# Minibinder design against a Slackia piriformis response regulator

The site on this response regulator transcription factor from Slackia piriformis posed a mixed chemical problem: a short loop exposed its backbone between helices bearing charged, polar and hydrophobic side chains. A 70-residue minibinder faced it mainly through helices 1 and 3. All structures and effects described here were predicted, and none came from binding measurements.

Target sequence: MFNAVLNERCSAIAARYGLSNRETEVLEQLARGRSLQAIADDLHVAYSTIKTHTDHIYAKTDVHSRQNLISLLEDSTE

Starting binder sequence: NPNEEQSFISQKFQFIILLLRKGKKEEGIKLLKEAKALAKDFAKRSKGIPKDDVQFLKDQYAEAVKLINQ

A model of the two together, with the target as the first chain:
């Protein structure tokens, strides 16, 4: 399943940079190109909660944009 | 639903970037013109889209252009 490959990449990044389980769930949705509001709706939380998780992911992975984060995931393929 | 439409456009940019990284430049350029038109039209019709999501689309377009010019 194509989602399983993406989830494996997210799991590798989560392990490398010490992301929490919740941060990993958010990372998976970010990697799929979902809007932050769509992620918030799917996870049944406020937009500000997703924004906070996203900011924490950026800080932990030392990226400055969502495109940089997606590029990091793509570059993690060995 | 504007959040789903934005996600759809963003996913098109992700596919285009993948094609360009695989060296499929002509196909990527053709699809990029279509995706840019969709993003421009979406931006004209959409109000209240969070800045982070608008910036993501802009960054995706810039990455595609960078790959084309390399």
């Amino acid at each position: 399943m194509f989602n399983a490959v993406l989830n494996e990449r997210c799991s590798a990044i989560a392990a490398r940079y010490g992301l929490s389980n919740r941060e990993t769930e958010v990372l998976e949705q970010l990697a799929r190109g979902r809007s932050l509001q769509a992620i918030a709706d799917d996870l049944h939380v406020a937009y500000s909660t997703i924004k906070t998780h996203t900011d924490h992911i950026y800080a932990k992975t030392d990226v400055h944009s969502r495109q940089n984060l997606i590029s990091l995931l793509e570059d993690s393929t060995e | 639903n504007p959040n789903e439409e934005q996600s759809f456009i963003s996913q098109k940019f992700q596919f285009i970037i993948l094609l360009l990284r695989k060296g499929k430049k002509e196909e990527g350029i053709k699809l990029l013109k279509e995706a840019k038109a969709l993003a421009k039209d979406f931006a004209k019709r959409s109000k209240g889209i969070p800045k982070d999501d608008v910036q993501f689309l802009k960054d995706q377009y810039a990455e595609a252009v960078k790959l084309i010019n390399q």

## 1. Serine 10 to asparagine

The first step changed binder serine 10, which rested against target Gly33 from helix 1, to asparagine. The variant scored above the start and became the running best. Asn10 kept that contact and hydrogen-bonded to the Gly33 backbone, probably helped by its longer reach. Binder Gln14 traded its bonds to the target backbone for contacts with target Gln67 and Ile70.

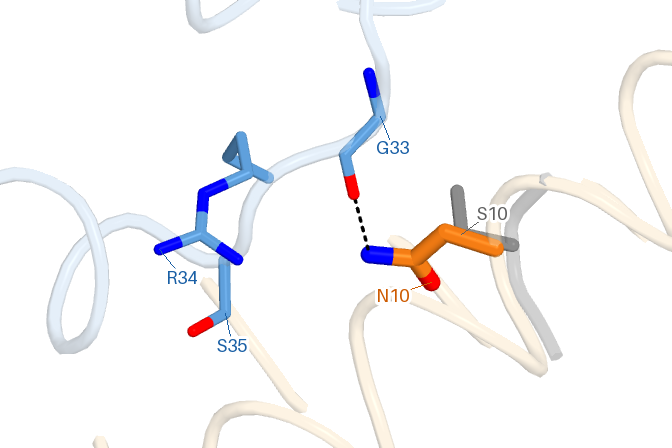
Serine 10 (gray) to asparagine (orange), with target Gly33, Arg34 and Ser35 in blue. Only one of the repeated predictions is pictured each time, with dashes for its possible hydrogen bonds; the text counts only contacts that most of the models share.

## 2. Glutamine 14 to phenylalanine, lysine 58 to tyrosine

Binder Gln14 in helix 1 hydrogen-bonded to target Gln67 and touched Ile70, while binder Lys58 in helix 3 had no lasting contact. Together the mutations were predicted to strengthen binding, and both were kept. Phe14 lay against target Gly33 and Ile70, and Tyr58 stayed off the interface. Covering nonpolar surface with a ring may explain the gain, though neither mutation was tested alone.

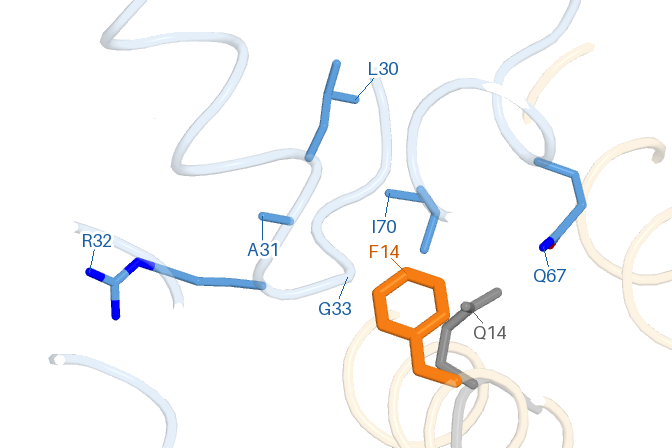
Glutamine 14 to phenylalanine, near target Gly33, Gln67 and Ile70.

## 3. Arginine 21 to lysine, aspartate 52 to tyrosine

In helix 1, binder Arg21 hydrogen-bonded to target Ser71 and formed a salt bridge with Glu74. In helix 3, binder Asp52 contacted target Tyr47, Lys51 and Arg66. The pair scored far below the running best and was dropped. No reliable binding geometry emerged, leaving the cause unclear.

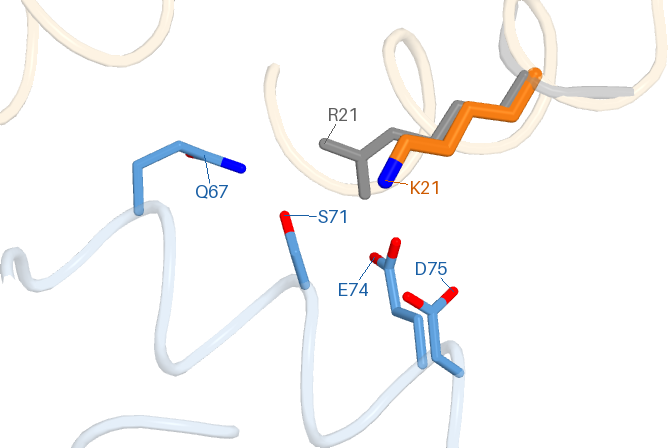
Arginine 21 to lysine, overlaid on the earlier pose near target Ser71 and Glu74.

## 4. Asparagine 3 to alanine, arginine 21 to methionine, phenylalanine 56 to tyrosine

Binder Asn3, early in helix 1, touched target Ala38 and hydrogen-bonded to Asp41. Arg21 engaged target Ser71 and Glu74, and Phe56 in helix 3 leaned on target Arg66 and Gln67. Predicted binding weakened sharply, and the running best stood. The variant could not be placed with confidence, so no single mutation could be blamed.

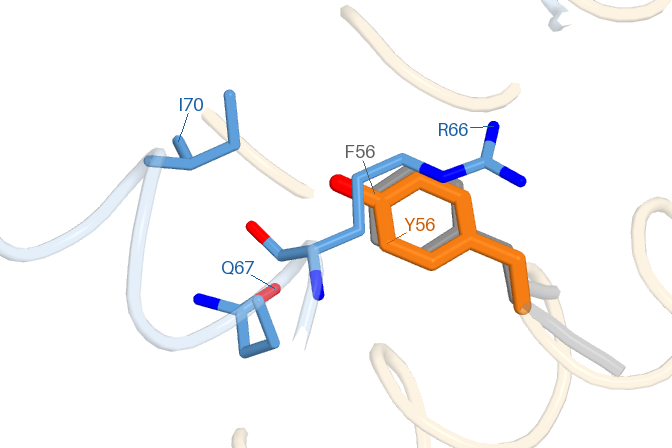
Phenylalanine 56 to tyrosine, overlaid on the earlier pose near target Arg66, Gln67 and Ile70.

## 5. Leucine 18 to lysine, alanine 43 to leucine, serine 46 to threonine

These binder residues, in helix 1, helix 2 and a loop respectively, made no persistent contact with the target. The variant scored above the running best, and all three mutations were carried forward. Lys18 only grazed target Glu74, and the other two remained out of contact. Charge attraction or a steadier fold might have contributed, but the contacts did not explain the gain.

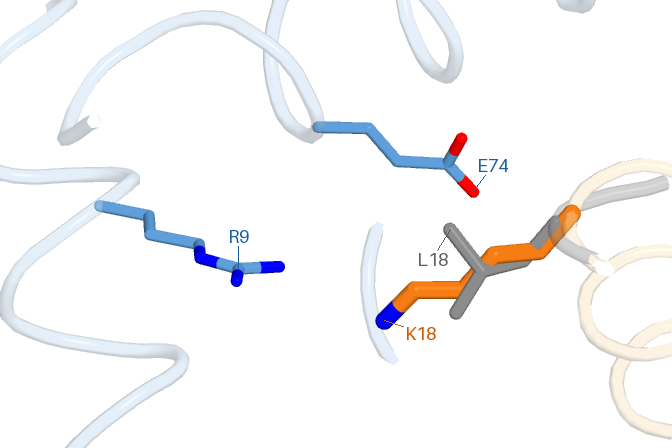
Leucine 18 to lysine, with target Arg9 and Glu74.

## 6. Phenylalanine 56 to tyrosine

This step isolated the mutation of binder Phe56, whose ring lay against target Arg66 and Gln67. It was predicted to weaken binding and was discarded. Tyr56 touched the same residues, so the contacts offered no explanation. Possibly the added hydroxyl lost access to water without gaining a partner.

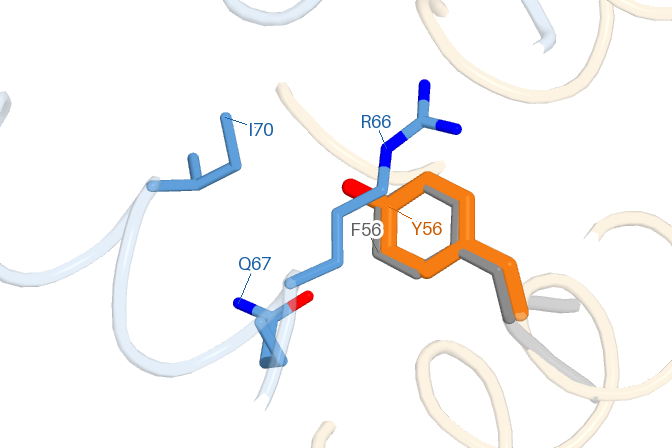
Phenylalanine 56 to tyrosine, beside target Arg66, Gln67 and Ile70.

## 7. Asparagine 3 to tyrosine, phenylalanine 56 to histidine

Binder Asn3 met target Ala38 and Asp41, while binder Phe56 met target Arg66 and Gln67. Replacing both gave a design that scored far below the running best. Its placement was uncertain, and either the bulk at position 3 or the more polar ring at 56 could have been responsible.

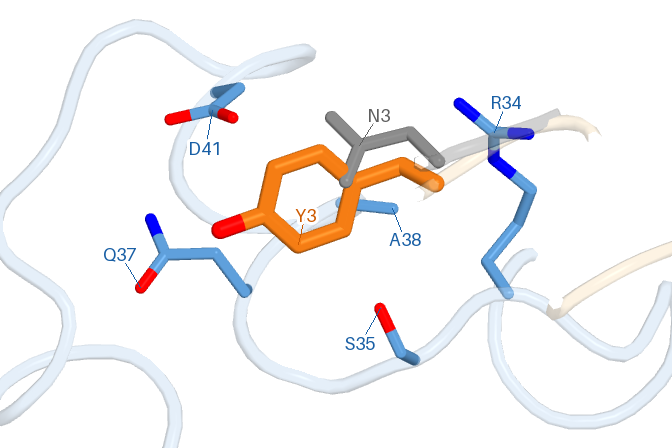
Asparagine 3 to tyrosine, overlaid on the earlier pose near target Ala38 and Asp41.

## 8. Phenylalanine 56 to asparagine, glutamine 60 to leucine, glutamate 63 to glutamine

Along binder helix 3, Phe56 covered target Arg66 and Gln67, with Gln60 brushing the latter and Glu63 resting on it. These mutations were predicted to weaken binding greatly and were rejected. Leu60 and Gln63 made similar contacts to before, but Asn56 hardly reached target Arg66, which also lost its bonds to binder Asp52 and Asp53. Removing the ring was a plausible cause, although not an isolated one.

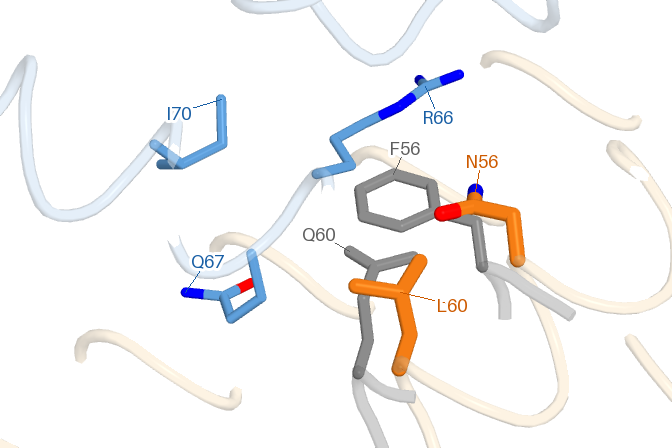
Phenylalanine 56 to asparagine and glutamine 60 to leucine, near target Arg66 and Gln67.

## 9. Asparagine 3 to aspartate

Binder Asn3 sat against target Ala38 and hydrogen-bonded to Asp41. With aspartate there, the design scored below the running best. Asp3 still touched Ala38 but brought a negative charge close to Asp41. Unlike an amide, a carboxylate cannot donate a hydrogen bond, so attraction probably gave way to repulsion.

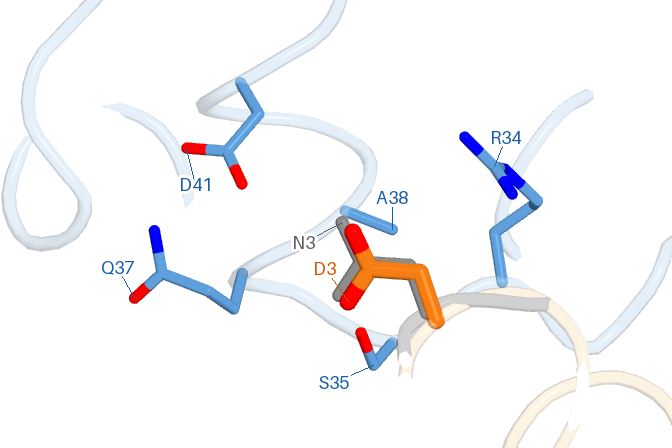
Asparagine 3 to aspartate, beside target Ala38 and Asp41.

## 10. Asparagine 3 to glutamate, glutamine 6 to serine, serine 7 to phenylalanine

In binder helix 1, Asn3 hydrogen-bonded to target Asp41, Gln6 touched target Ser35, and Ser7 hydrogen-bonded to target Arg34. The combination scored far below the running best. Both hydrogen bonds vanished, Ser6 scarcely reached Ser35, and Phe7 lay against target Arg32 and Arg34. Binder Glu4 and Arg21 also lost their salt bridges, suggesting that the new packing could not repay the polar losses.

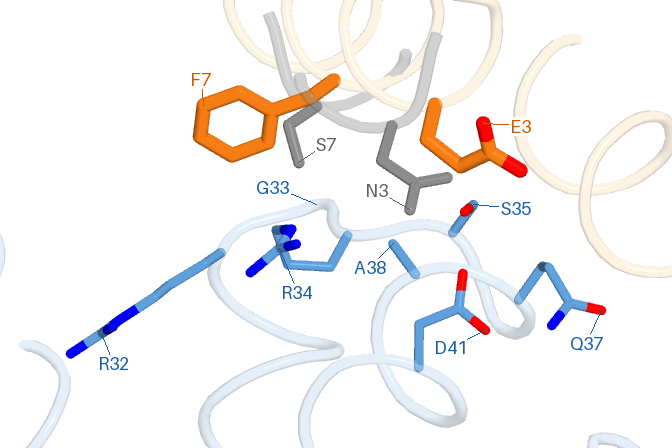
Asparagine 3 to glutamate and serine 7 to phenylalanine, near target Arg32, Arg34 and Asp41.

## 11. Asparagine 10 to glutamate, isoleucine 17 to valine, glutamine 60 to phenylalanine

Binder Asn10 bonded to the backbone of target Gly33, while binder Ile17 and Gln60 skimmed target Gln67. Binding was predicted to weaken severely, and nothing was kept. The modelled complex was too uncertain to interpret, though glutamate would lack the amide that may have suited Gly33.

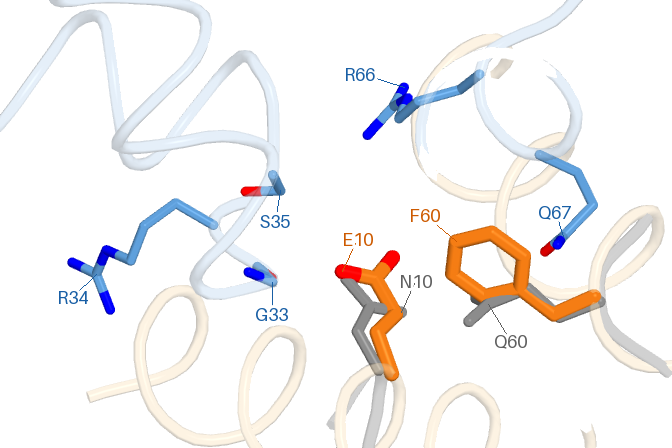
Asparagine 10 to glutamate and glutamine 60 to phenylalanine, overlaid on the earlier pose near target Gly33 and Gln67.

## 12. Asparagine 3 to threonine, aspartate 53 to histidine, phenylalanine 56 to glutamate

Binder Asp53 in helix 3 hydrogen-bonded to the backbone of target Leu36 and Gln37 and paired with Arg66. Binder Asn3 bonded to target Asp41, and Phe56 rested on target Arg66 and Gln67. The variant scored far below the running best. It had no dependable placement, and the three effects could not be separated.

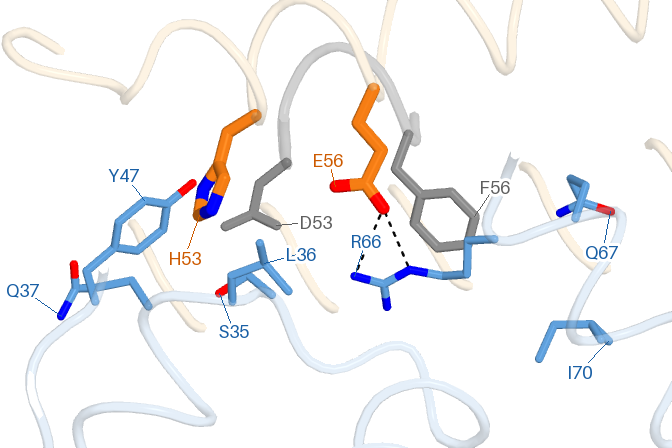
Aspartate 53 to histidine and phenylalanine 56 to glutamate, with target Leu36, Gln37 and Arg66.

## 13. Glutamine 6 to leucine, glutamine 11 to aspartate, phenylalanine 56 to lysine

On the binder, Gln6 touched target Ser35, Gln11 hydrogen-bonded to the backbone of target Arg32, and Phe56 met target Arg66 and Gln67. Predicted binding became much weaker, so the running best remained. No trustworthy arrangement was found. Losing the amide at 11 or putting a positive charge near Arg66 might have contributed.

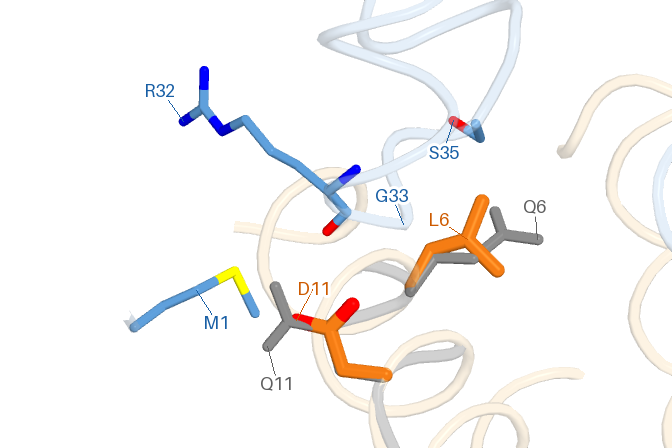
Glutamine 11 to aspartate and glutamine 6 to leucine, overlaid on the earlier pose near target Arg32 and Ser35.

## 14. Glutamate 63 to arginine

This mutation reversed the charge of binder Glu63, which lay against target Gln67. It scored below the running best. Arg63 kept that contact, but binder Asp52 and Asp53 lost their bonds to target Arg66, and binder Arg21 exchanged target Ser71 for Asp75. The longer, positive side chain may have shifted the interface.

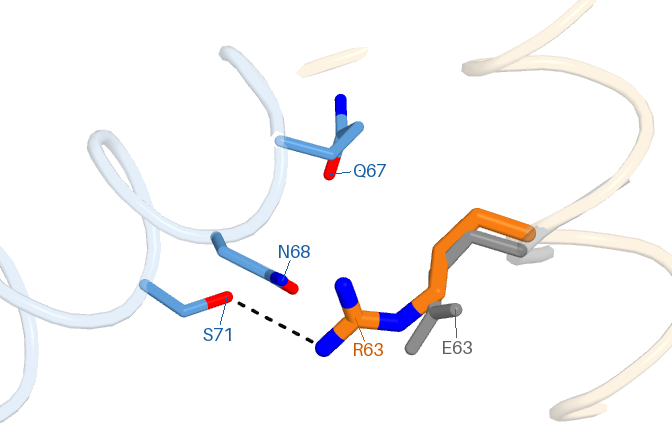
Glutamate 63 to arginine, near target Gln67, Asn68 and Ser71.

## 15. Asparagine 3 to methionine

Binder Asn3, the neighbour of target Ala38 and hydrogen-bond partner of Asp41, received a nonpolar side chain. The mutation was predicted to weaken binding and was set aside. Met3 spread over target Gln37, Ala38 and Asp41 without a hydrogen bond, and binder Arg21 lost its salt bridge to target Glu74. As in step 9, the amide's bond appeared to matter.

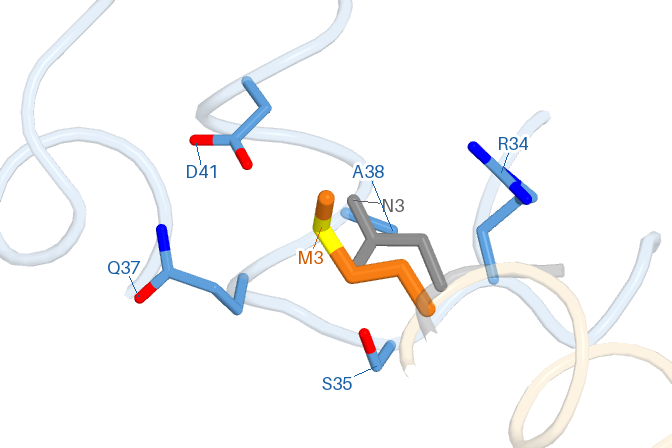
Asparagine 3 to methionine, beside target Gln37, Ala38 and Asp41.

## 16. Aspartate 53 to alanine

Binder Asp53 touched target Ser35, bonded to the Leu36 and Gln37 backbone, and formed a salt bridge with Arg66. The alanine variant scored far below the running best. Ala53 merely brushed Ser35, and binder Asn3, Gln6 and Pro50 lost contacts too. The carboxylate probably anchored the region, since it can accept backbone hydrogen bonds while balancing a positive charge.

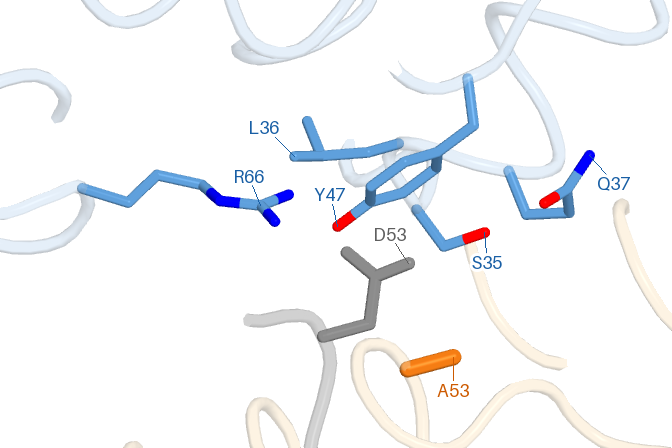
Aspartate 53 to alanine, with target Ser35, Leu36, Gln37 and Arg66.

## The resulting design

The best design overall came from step 5 and scored far above the start, with a confidently predicted interface. It carried Asn10, Phe14, Lys18, Leu43, Thr46 and Tyr58.

Final binder sequence: NPNEEQSFINQKFFFIIKLLRKGKKEEGIKLLKEAKALAKDFLKRTKGIPKDDVQFLYDQYAEAVKLINQ

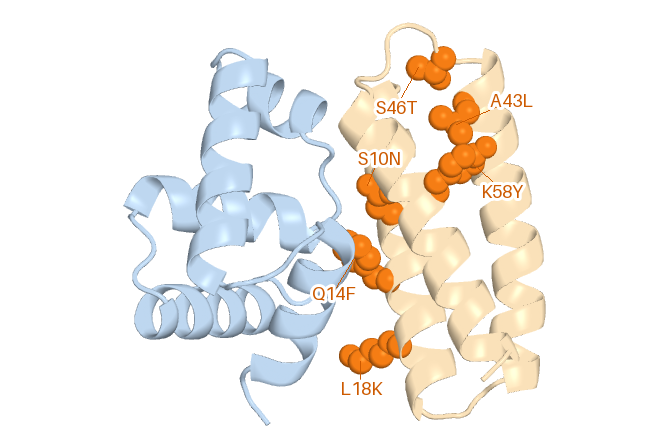
The final complex, with the target pale blue, the binder pale orange and side chains that differ from the start as orange spheres.

## What this target wanted from a binder

The predictions favored polar side chains matched to specific partners: aspartate at binder position 53 for target Arg66 and the Leu36 and Gln37 backbone, asparagine at 10 for the target Gly33 backbone, and asparagine at 3 for target Asp41. They also favored phenylalanine at 56 against target Arg66 and Gln67. Single mutations supported each choice.

Phenylalanine at 14 over target Gly33 and Ile70, arginine at 21 beside target Ser71 and Glu74, and the polar binder residues Gln6, Ser7, Gln11 and Asp52 were supported only by combined mutations. The predictions argued against removing the carboxylate at 53, making position 56 more polar, placing an acid or methionine at 3, or putting arginine at 63.